The target was a CoA-binding domain-containing protein from Actinomycetota, or possibly one domain of it. Its site combined an exposed helix with the neighboring loops, and the binder was a 63-residue minibinder with a long leading loop and two helices.

Target sequence: MRERELADKAKVIAVVGASPDIYRPSNTVMRYLVAAGYDVRPVRPGGGTIYGRACVDSLSQIDVPIDIVDVFRNPGALVDVAKEAAQVGAKCLWLQEGLQSAEAARIAREAGLEYVENRCIKKVLNAAG

Starting binder: GSSRYADEDEDDDYRPPRIKETPEEQLAELLAVLAQNENGEGQRAAMREFLRQIEEYRRREAQ

A model of the two together, with the target as the first chain:
Amino acid sequence: MRERELADKAKVIAVVGASPDIYRPSNTVMRYLVAAGYDVRPVRPGGGTIYGRACVDSLSQIDVPIDIVDVFRNPGALVDVAKEAAQVGAKCLWLQEGLQSAEAARIAREAGLEYVENRCIKKVLNAAG
Amino acid sequence: GSSRYADEDEDDDYRPPRIKETPEEQLAELLAVLAQNENGEGQRAAMREFLRQIEEYRRREAQ
């Protein structure tokens, strides 16, 4: 499965819309990815740390290649995130459950990024059962 | 500060439903992942941080 192969090959995952609240899906997914050994970079305003990882304000502040941009943002923000992911040369734009955007998909694909929507990366990884 | 409200949720336009899993169910999932992977310092730190958050939650509920 393409989504599973993308997740298996990734090393660096940026979590856009990260949260320190254990009751938010972004926190649960980030915790899973850290436990599974990924280099997770939380992206949110306001700084701080989440599971020992320093938060950055934007994708451009990540100084290594990004394999997956894992997105937990409102539908109105998805196009801007796609543009940012394209600008930094991320390999994949991954929209979490409930999130989809034809325009974000178009932007990502025209810039050469893989595109995944409406899928939880944690569930994809855990489904190998 | 400049705001009388703690309205960080409203500043983030995206508020998905809170997860349904209890902290115990979340811990069981974390343990399953750790059992399938080599555990380095990062994995152990994530476990300790999560356990502290659960313990803090339980202490607040007991008051």

The target's helix presented R31, Y32, A35 and A36, flanked by K122, the D21 to P25 loop and a loop carrying Y51. Every structure and binding outcome here was a computed prediction, with nothing measured. Each mutant added two binder mutations to the incumbent, the best design so far.

## Mutant 1: R18Q and E29W

Binder R18 formed a salt bridge with target D21 and lay against Y23, while binder E29 paired with target K122 and touched Y32. There was reason to expect that R18Q with E29W made binding much weaker. No reliable pose emerged, perhaps because two salt bridges were removed at once.

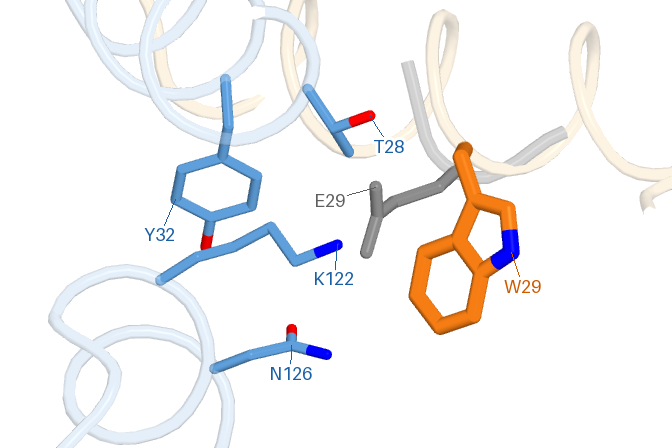
E29W is overlaid on the earlier pose, with the old side chain gray, the new one orange, and target Y32 and K122 blue. In every panel, a dashed line is a polar contact in that particular model; the discussion ignores those that don't recur across predictions.

## Mutant 2: D13P and E49M

Binder D13 touched target N74, and binder E49 hydrogen-bonded to the backbone of target Y51 and G52. Once D13P and E49M were in the sequence, predicted affinity was lower. The pose was uncertain, but methionine cannot match a carboxylate's hydrogen bonds, and proline restricts a loop.

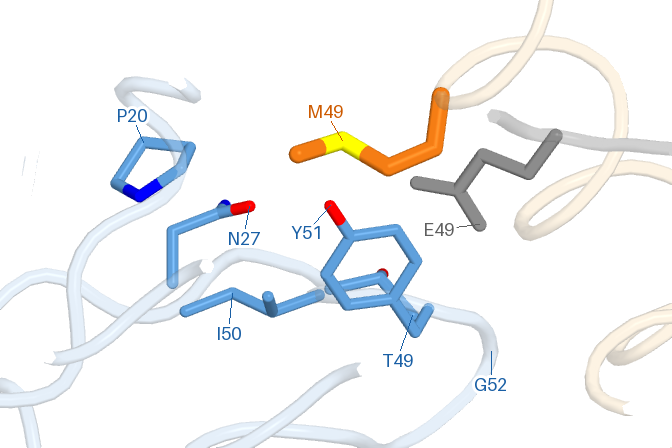
E49M is shown beside target I50, Y51 and G52.

## Mutant 3: Y14G and V33N

Binder Y14 nestled among target F72, R73, N74 and L99, and binder V33 covered target Y32, A35 and A36. For modelled binding, Y14G with V33N was strongly detrimental. The binder could not be placed confidently, and lost nonpolar packing at either position was a plausible cause.

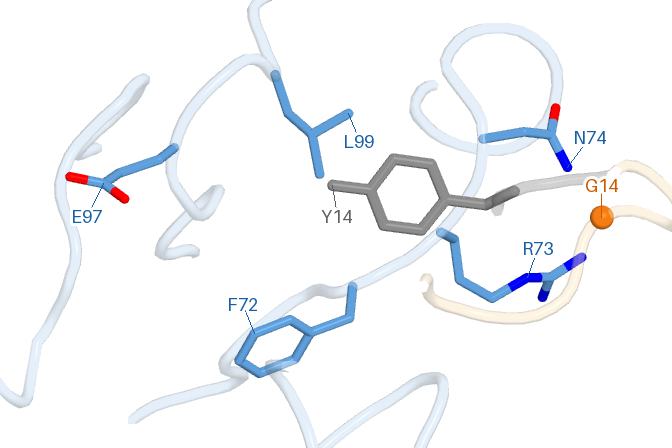
Y14G is overlaid on the earlier pose near target F72, R73, N74 and L99.

## Mutant 4: L34N and G42V

Binder L34 rested on target A35, while binder G42 grazed target V34 and R53. The bottom line on L34N with G42V was far poorer predicted binding. Without a dependable pose, we could only guess that asparagine suited the alanine's methyl group poorly, or that valine crowded the interface.

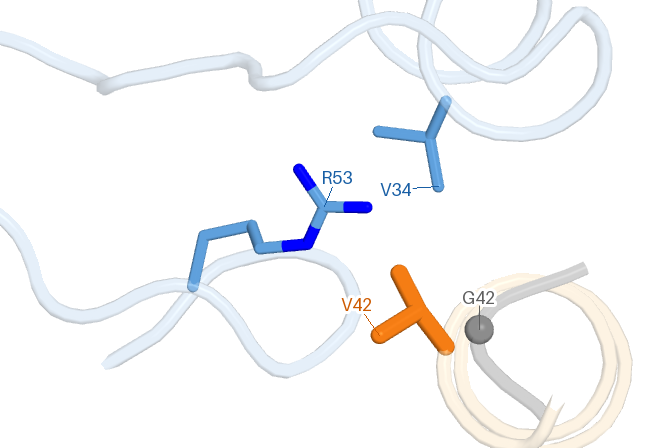
G42V is shown with target V34 and R53.

## Mutant 5: Y14T and F50I

Binder Y14 occupied the patch around target F72, and binder F50 met target I22 and R31. The binder bearing Y14T and F50I was predicted to engage less tightly than the incumbent. Its placement was unresolved, though the smaller side chains may have fallen short of surfaces the rings had reached.

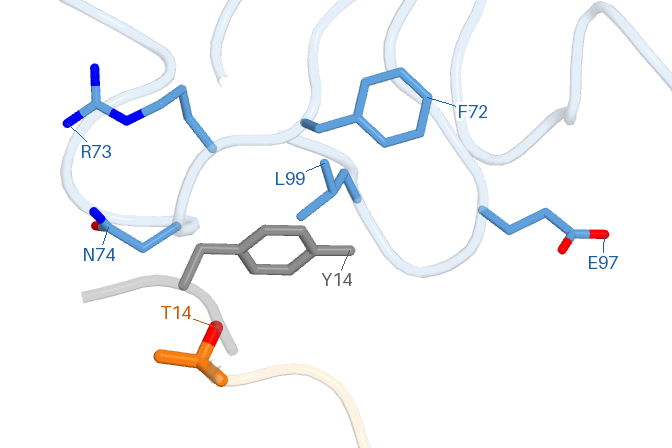
Y14T is overlaid on the earlier pose near target F72, R73, N74 and L99.

## Mutant 6: R15S and E29L

Binder R15 sat near the like-charged target R24, and binder E29 paired with target K122. Swapped into the incumbent, R15S and E29L impaired computed binding. No convincing pose remained. Losing the salt bridge may have outweighed any relief from repulsion.

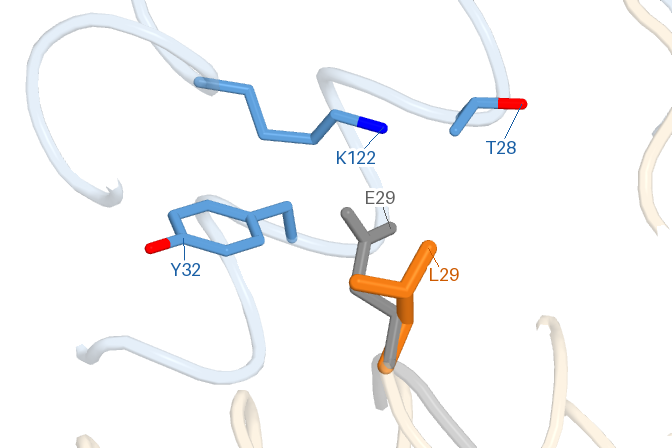
E29L is overlaid on the earlier pose near target T28, Y32 and K122.

## Mutant 7: V33I and Y57I

Binder V33 covered target Y32, A35 and A36, while binder Y57 brushed target Y23. We could expect V33I with Y57I to make binding neither appreciably stronger nor weaker, so the incumbent stayed.

In a shifted pose, binder I33 met target V34, A35 and Y51, and binder I57 met target I22. Binder Q26 gained packing against target R31 as binder E29 lost packing against target K122, suggesting an even trade.

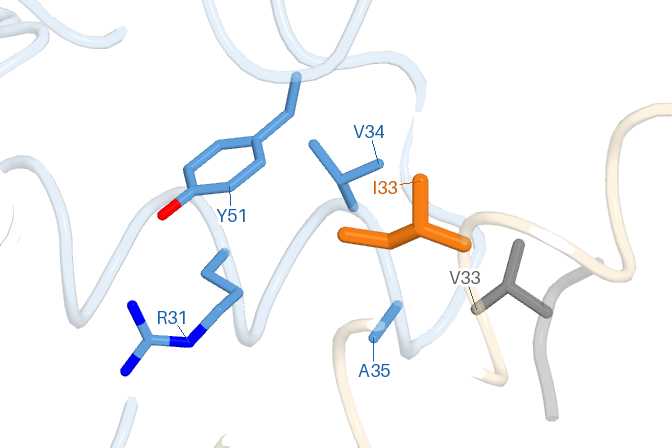
V33I is shown near target V34, A35 and Y51, with the old binder overlaid on the new pose.

## Mutant 8: I19M and A46E

Binder I19 touched target Y23 and P25, sharing a backbone hydrogen bond with the former, and binder A46 lay against target Y51. With I19M and A46E in place, expected affinity was lower. The pose was undetermined, but a flexible methionine might have loosened the loop, or glutamate might have crowded the tyrosine.

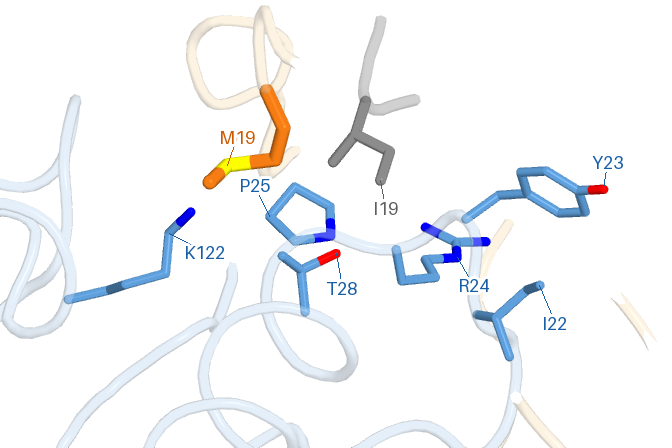
I19M is shown with target Y23, P25 and T28.

## Mutant 9: P16K and Q26I

Binder P16 leaned on target P25, and binder Q26 hydrogen-bonded to target R31. For predicted binding, P16K with Q26I was severely detrimental. No trustworthy pose was found. Losing either proline's rigidity or glutamine's hydrogen bond could have contributed.

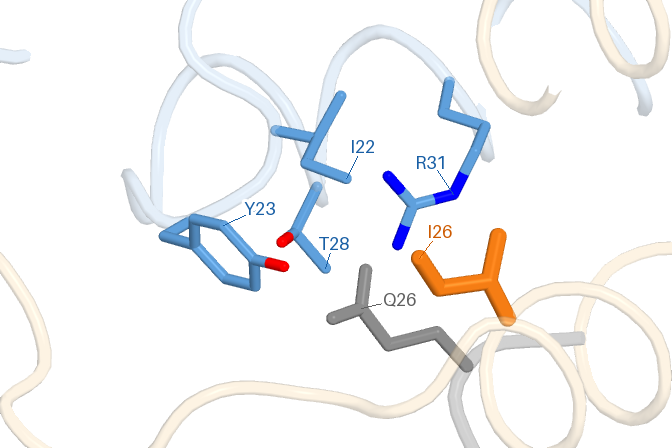
Q26I is shown with target I22, Y23, T28 and R31.

## Mutant 10: P23W and E49D

Binder P23 skimmed target Y23, while binder E49 held the backbone of target Y51 and G52. The verdict on P23W with E49D was improved predicted binding, and this mutant became the incumbent.

The pose shifted, and binder W23 made a backbone hydrogen bond to target Y23. Binder D49 kept the packing and hydrogen bond with target Y51, though not the bond to G52. The new bond or the shorter acid may have seated the binder better, but neither was tested alone.

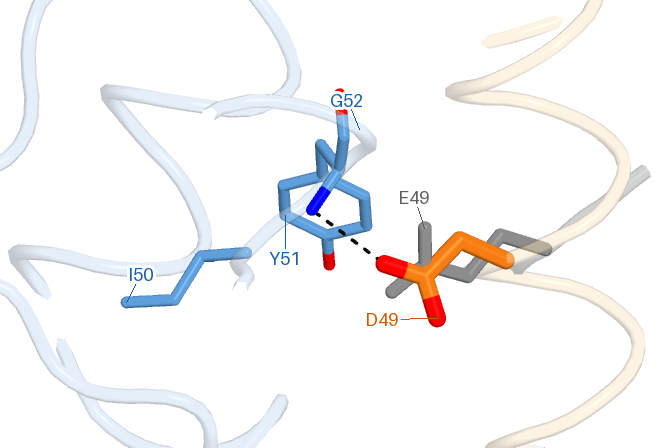
E49D is shown beside target I50, Y51 and G52.

## Mutant 11: R4N and D49F

Binder R4 had no lasting target contact, whereas binder D49 gripped the backbone of target Y51. The binder bearing R4N and D49F was modelled to engage far less tightly than the incumbent. It lacked a reliable pose. As with methionine earlier, losing the carboxylate was a likely contributor.

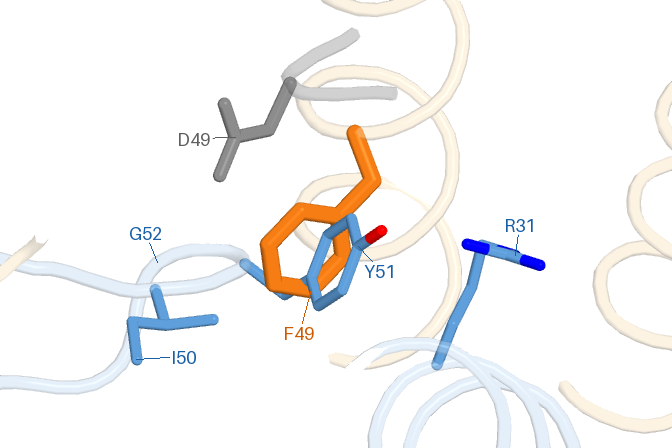
D49F is overlaid on the earlier pose near target I50, Y51 and G52.

## Mutant 12: D11L and R18L

Binder D11 had no consistent partner, and binder R18 now simply rested on target Y23. Introduced into the incumbent, D11L and R18L left predicted binding about the same and were not kept.

The pose moved, with binder L11 making a backbone hydrogen bond to target N74 and binder L18 grazing target Y23 and P25. Binder D12 and E21 gained salt bridges to target R73 and R31, respectively, and binder Y14 bonded to target E97's backbone. Binder I19 and Q26 lost their hydrogen bonds, apparently offsetting those gains.

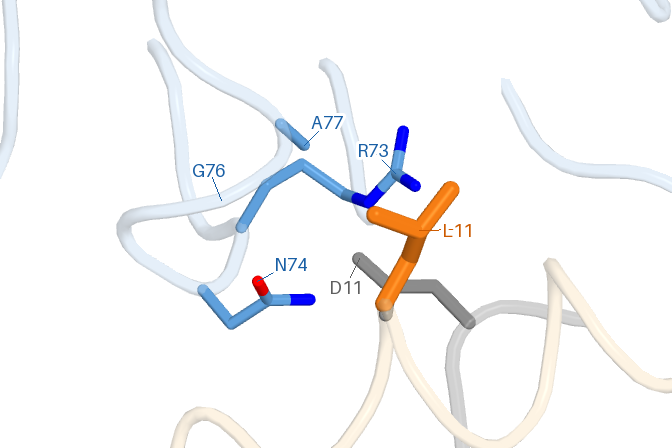
D11L is shown with target R73 and N74.

## Mutant 13: R18F and Q43W

Binder R18 lay on target Y23, and binder Q43 on target A35. There were grounds to expect much weaker binding from R18F with Q43W. No clear pose emerged. Since position 18 had accepted leucine, tryptophan's bulk was a suspect, although phenylalanine could not be cleared.

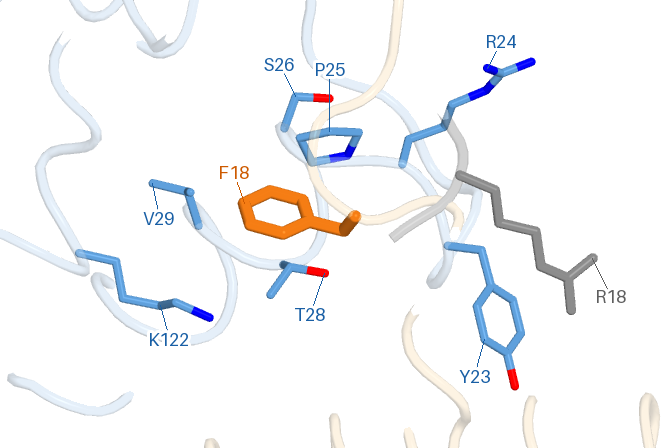
R18F is overlaid on the earlier pose near target Y23, R24 and P25.

## Mutant 14: E21K and E29S

Binder E21 scarcely reached target Y23, while binder E29 still paired with target K122. Once E21K and E29S were present, computed affinity was far lower.

In the altered pose, binder K21 remained marginal and binder S29 had no stable contact. The missing salt bridge probably mattered, and added positive charge may also have suited this arginine- and lysine-bearing site poorly.

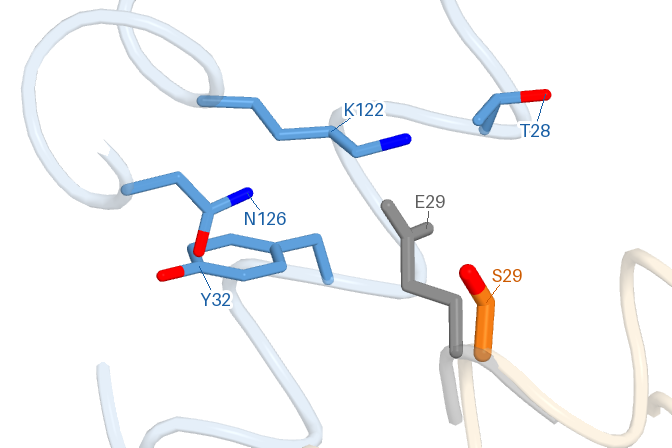
E29S is shown with target Y32 and K122.

## Mutant 15: Y14E and L30M

Binder Y14 by now only brushed target L99, and binder L30 pressed against target R31. For predicted binding, Y14E with L30M was beneficial, and both mutations were carried forward.

Binder M30 reached target A35 as well as R31, while binder E14 lightly touched target N74 and P75. Methionine's reach may have improved packing, and the tyrosine, already out of its starting patch, had probably become dispensable. Their contributions were not separated.

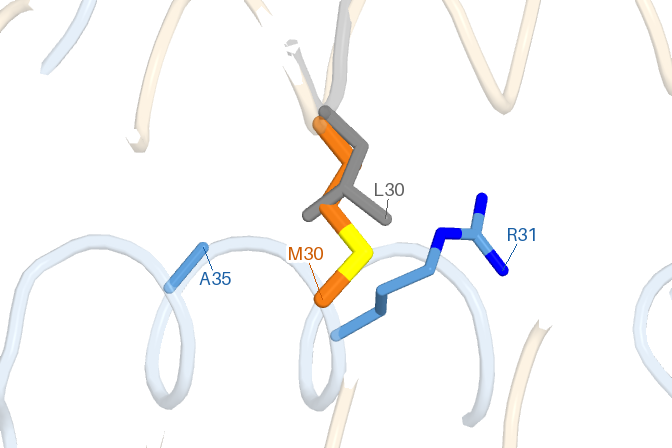
L30M is shown with target R31 and A35.

## Mutant 16: Y5F and Q53M

In this incumbent, binder Y5 sat among target V16, V43, S58 and E84, hydrogen-bonding to that glutamate, and binder Q53 touched target I22. Swapping in Y5F and Q53M sharply impaired modelled binding. The pose became uncertain. The missing hydroxyl was a plausible cause, though methionine might have contributed.

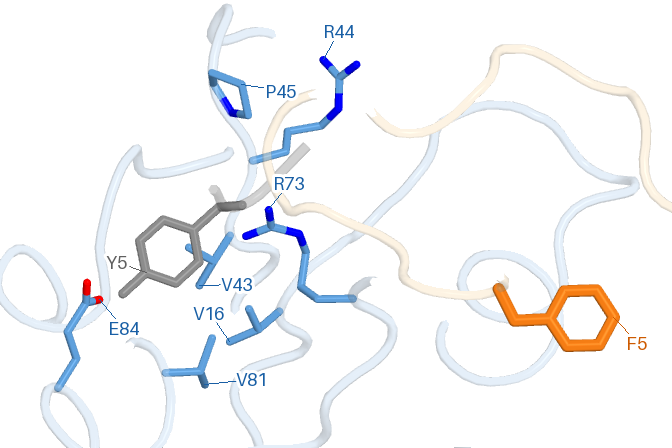
Y5F is overlaid on the earlier pose near target V16, V43 and E84.

## What the predictions favored

The best design was mutant 15, carrying Y14E, P23W, L30M and E49D, with predicted binding far better than at the start.

Final binder: GSSRYADEDEDDDERPPRIKETWEEQLAEMLAVLAQNENGEGQRAAMRDFLRQIEEYRRREAQ

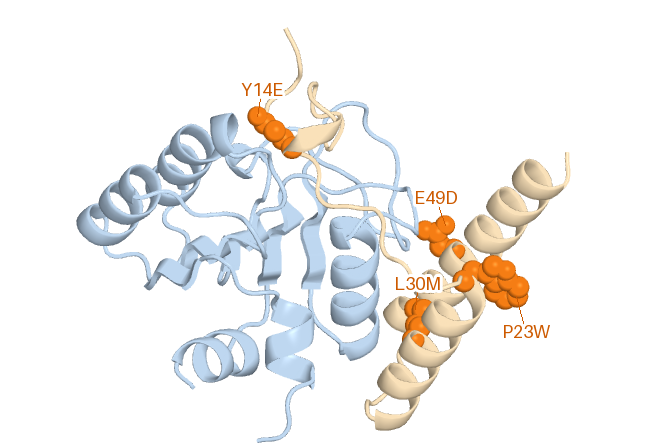
The final complex shows the target pale blue, the binder pale orange and the changed side chains as orange spheres.

Because mutations came in pairs, preferences at single positions remained inferences. The most consistent was for two binder acids: E29 facing target K122, and a carboxylate at position 49 facing target Y51's backbone.

The predictions also favored nonpolar binder residues M30, V33 and L34 around target A35, a small binder A46 against target Y51, and an aromatic binder F50 across target I22, R31 and Y51. Binder P16, I19 and W23 held the target's Y23 to P25 stretch, while binder Q26 and Y5 supplied hydrogen bonds to target R31 and E84, respectively.

The binder changes to avoid, on these predictions, were removing either acid, putting asparagine at 33 or 34, adding bulk at 42, 43 or 46, and stripping the hydrogen-bonding groups from 5 or 26.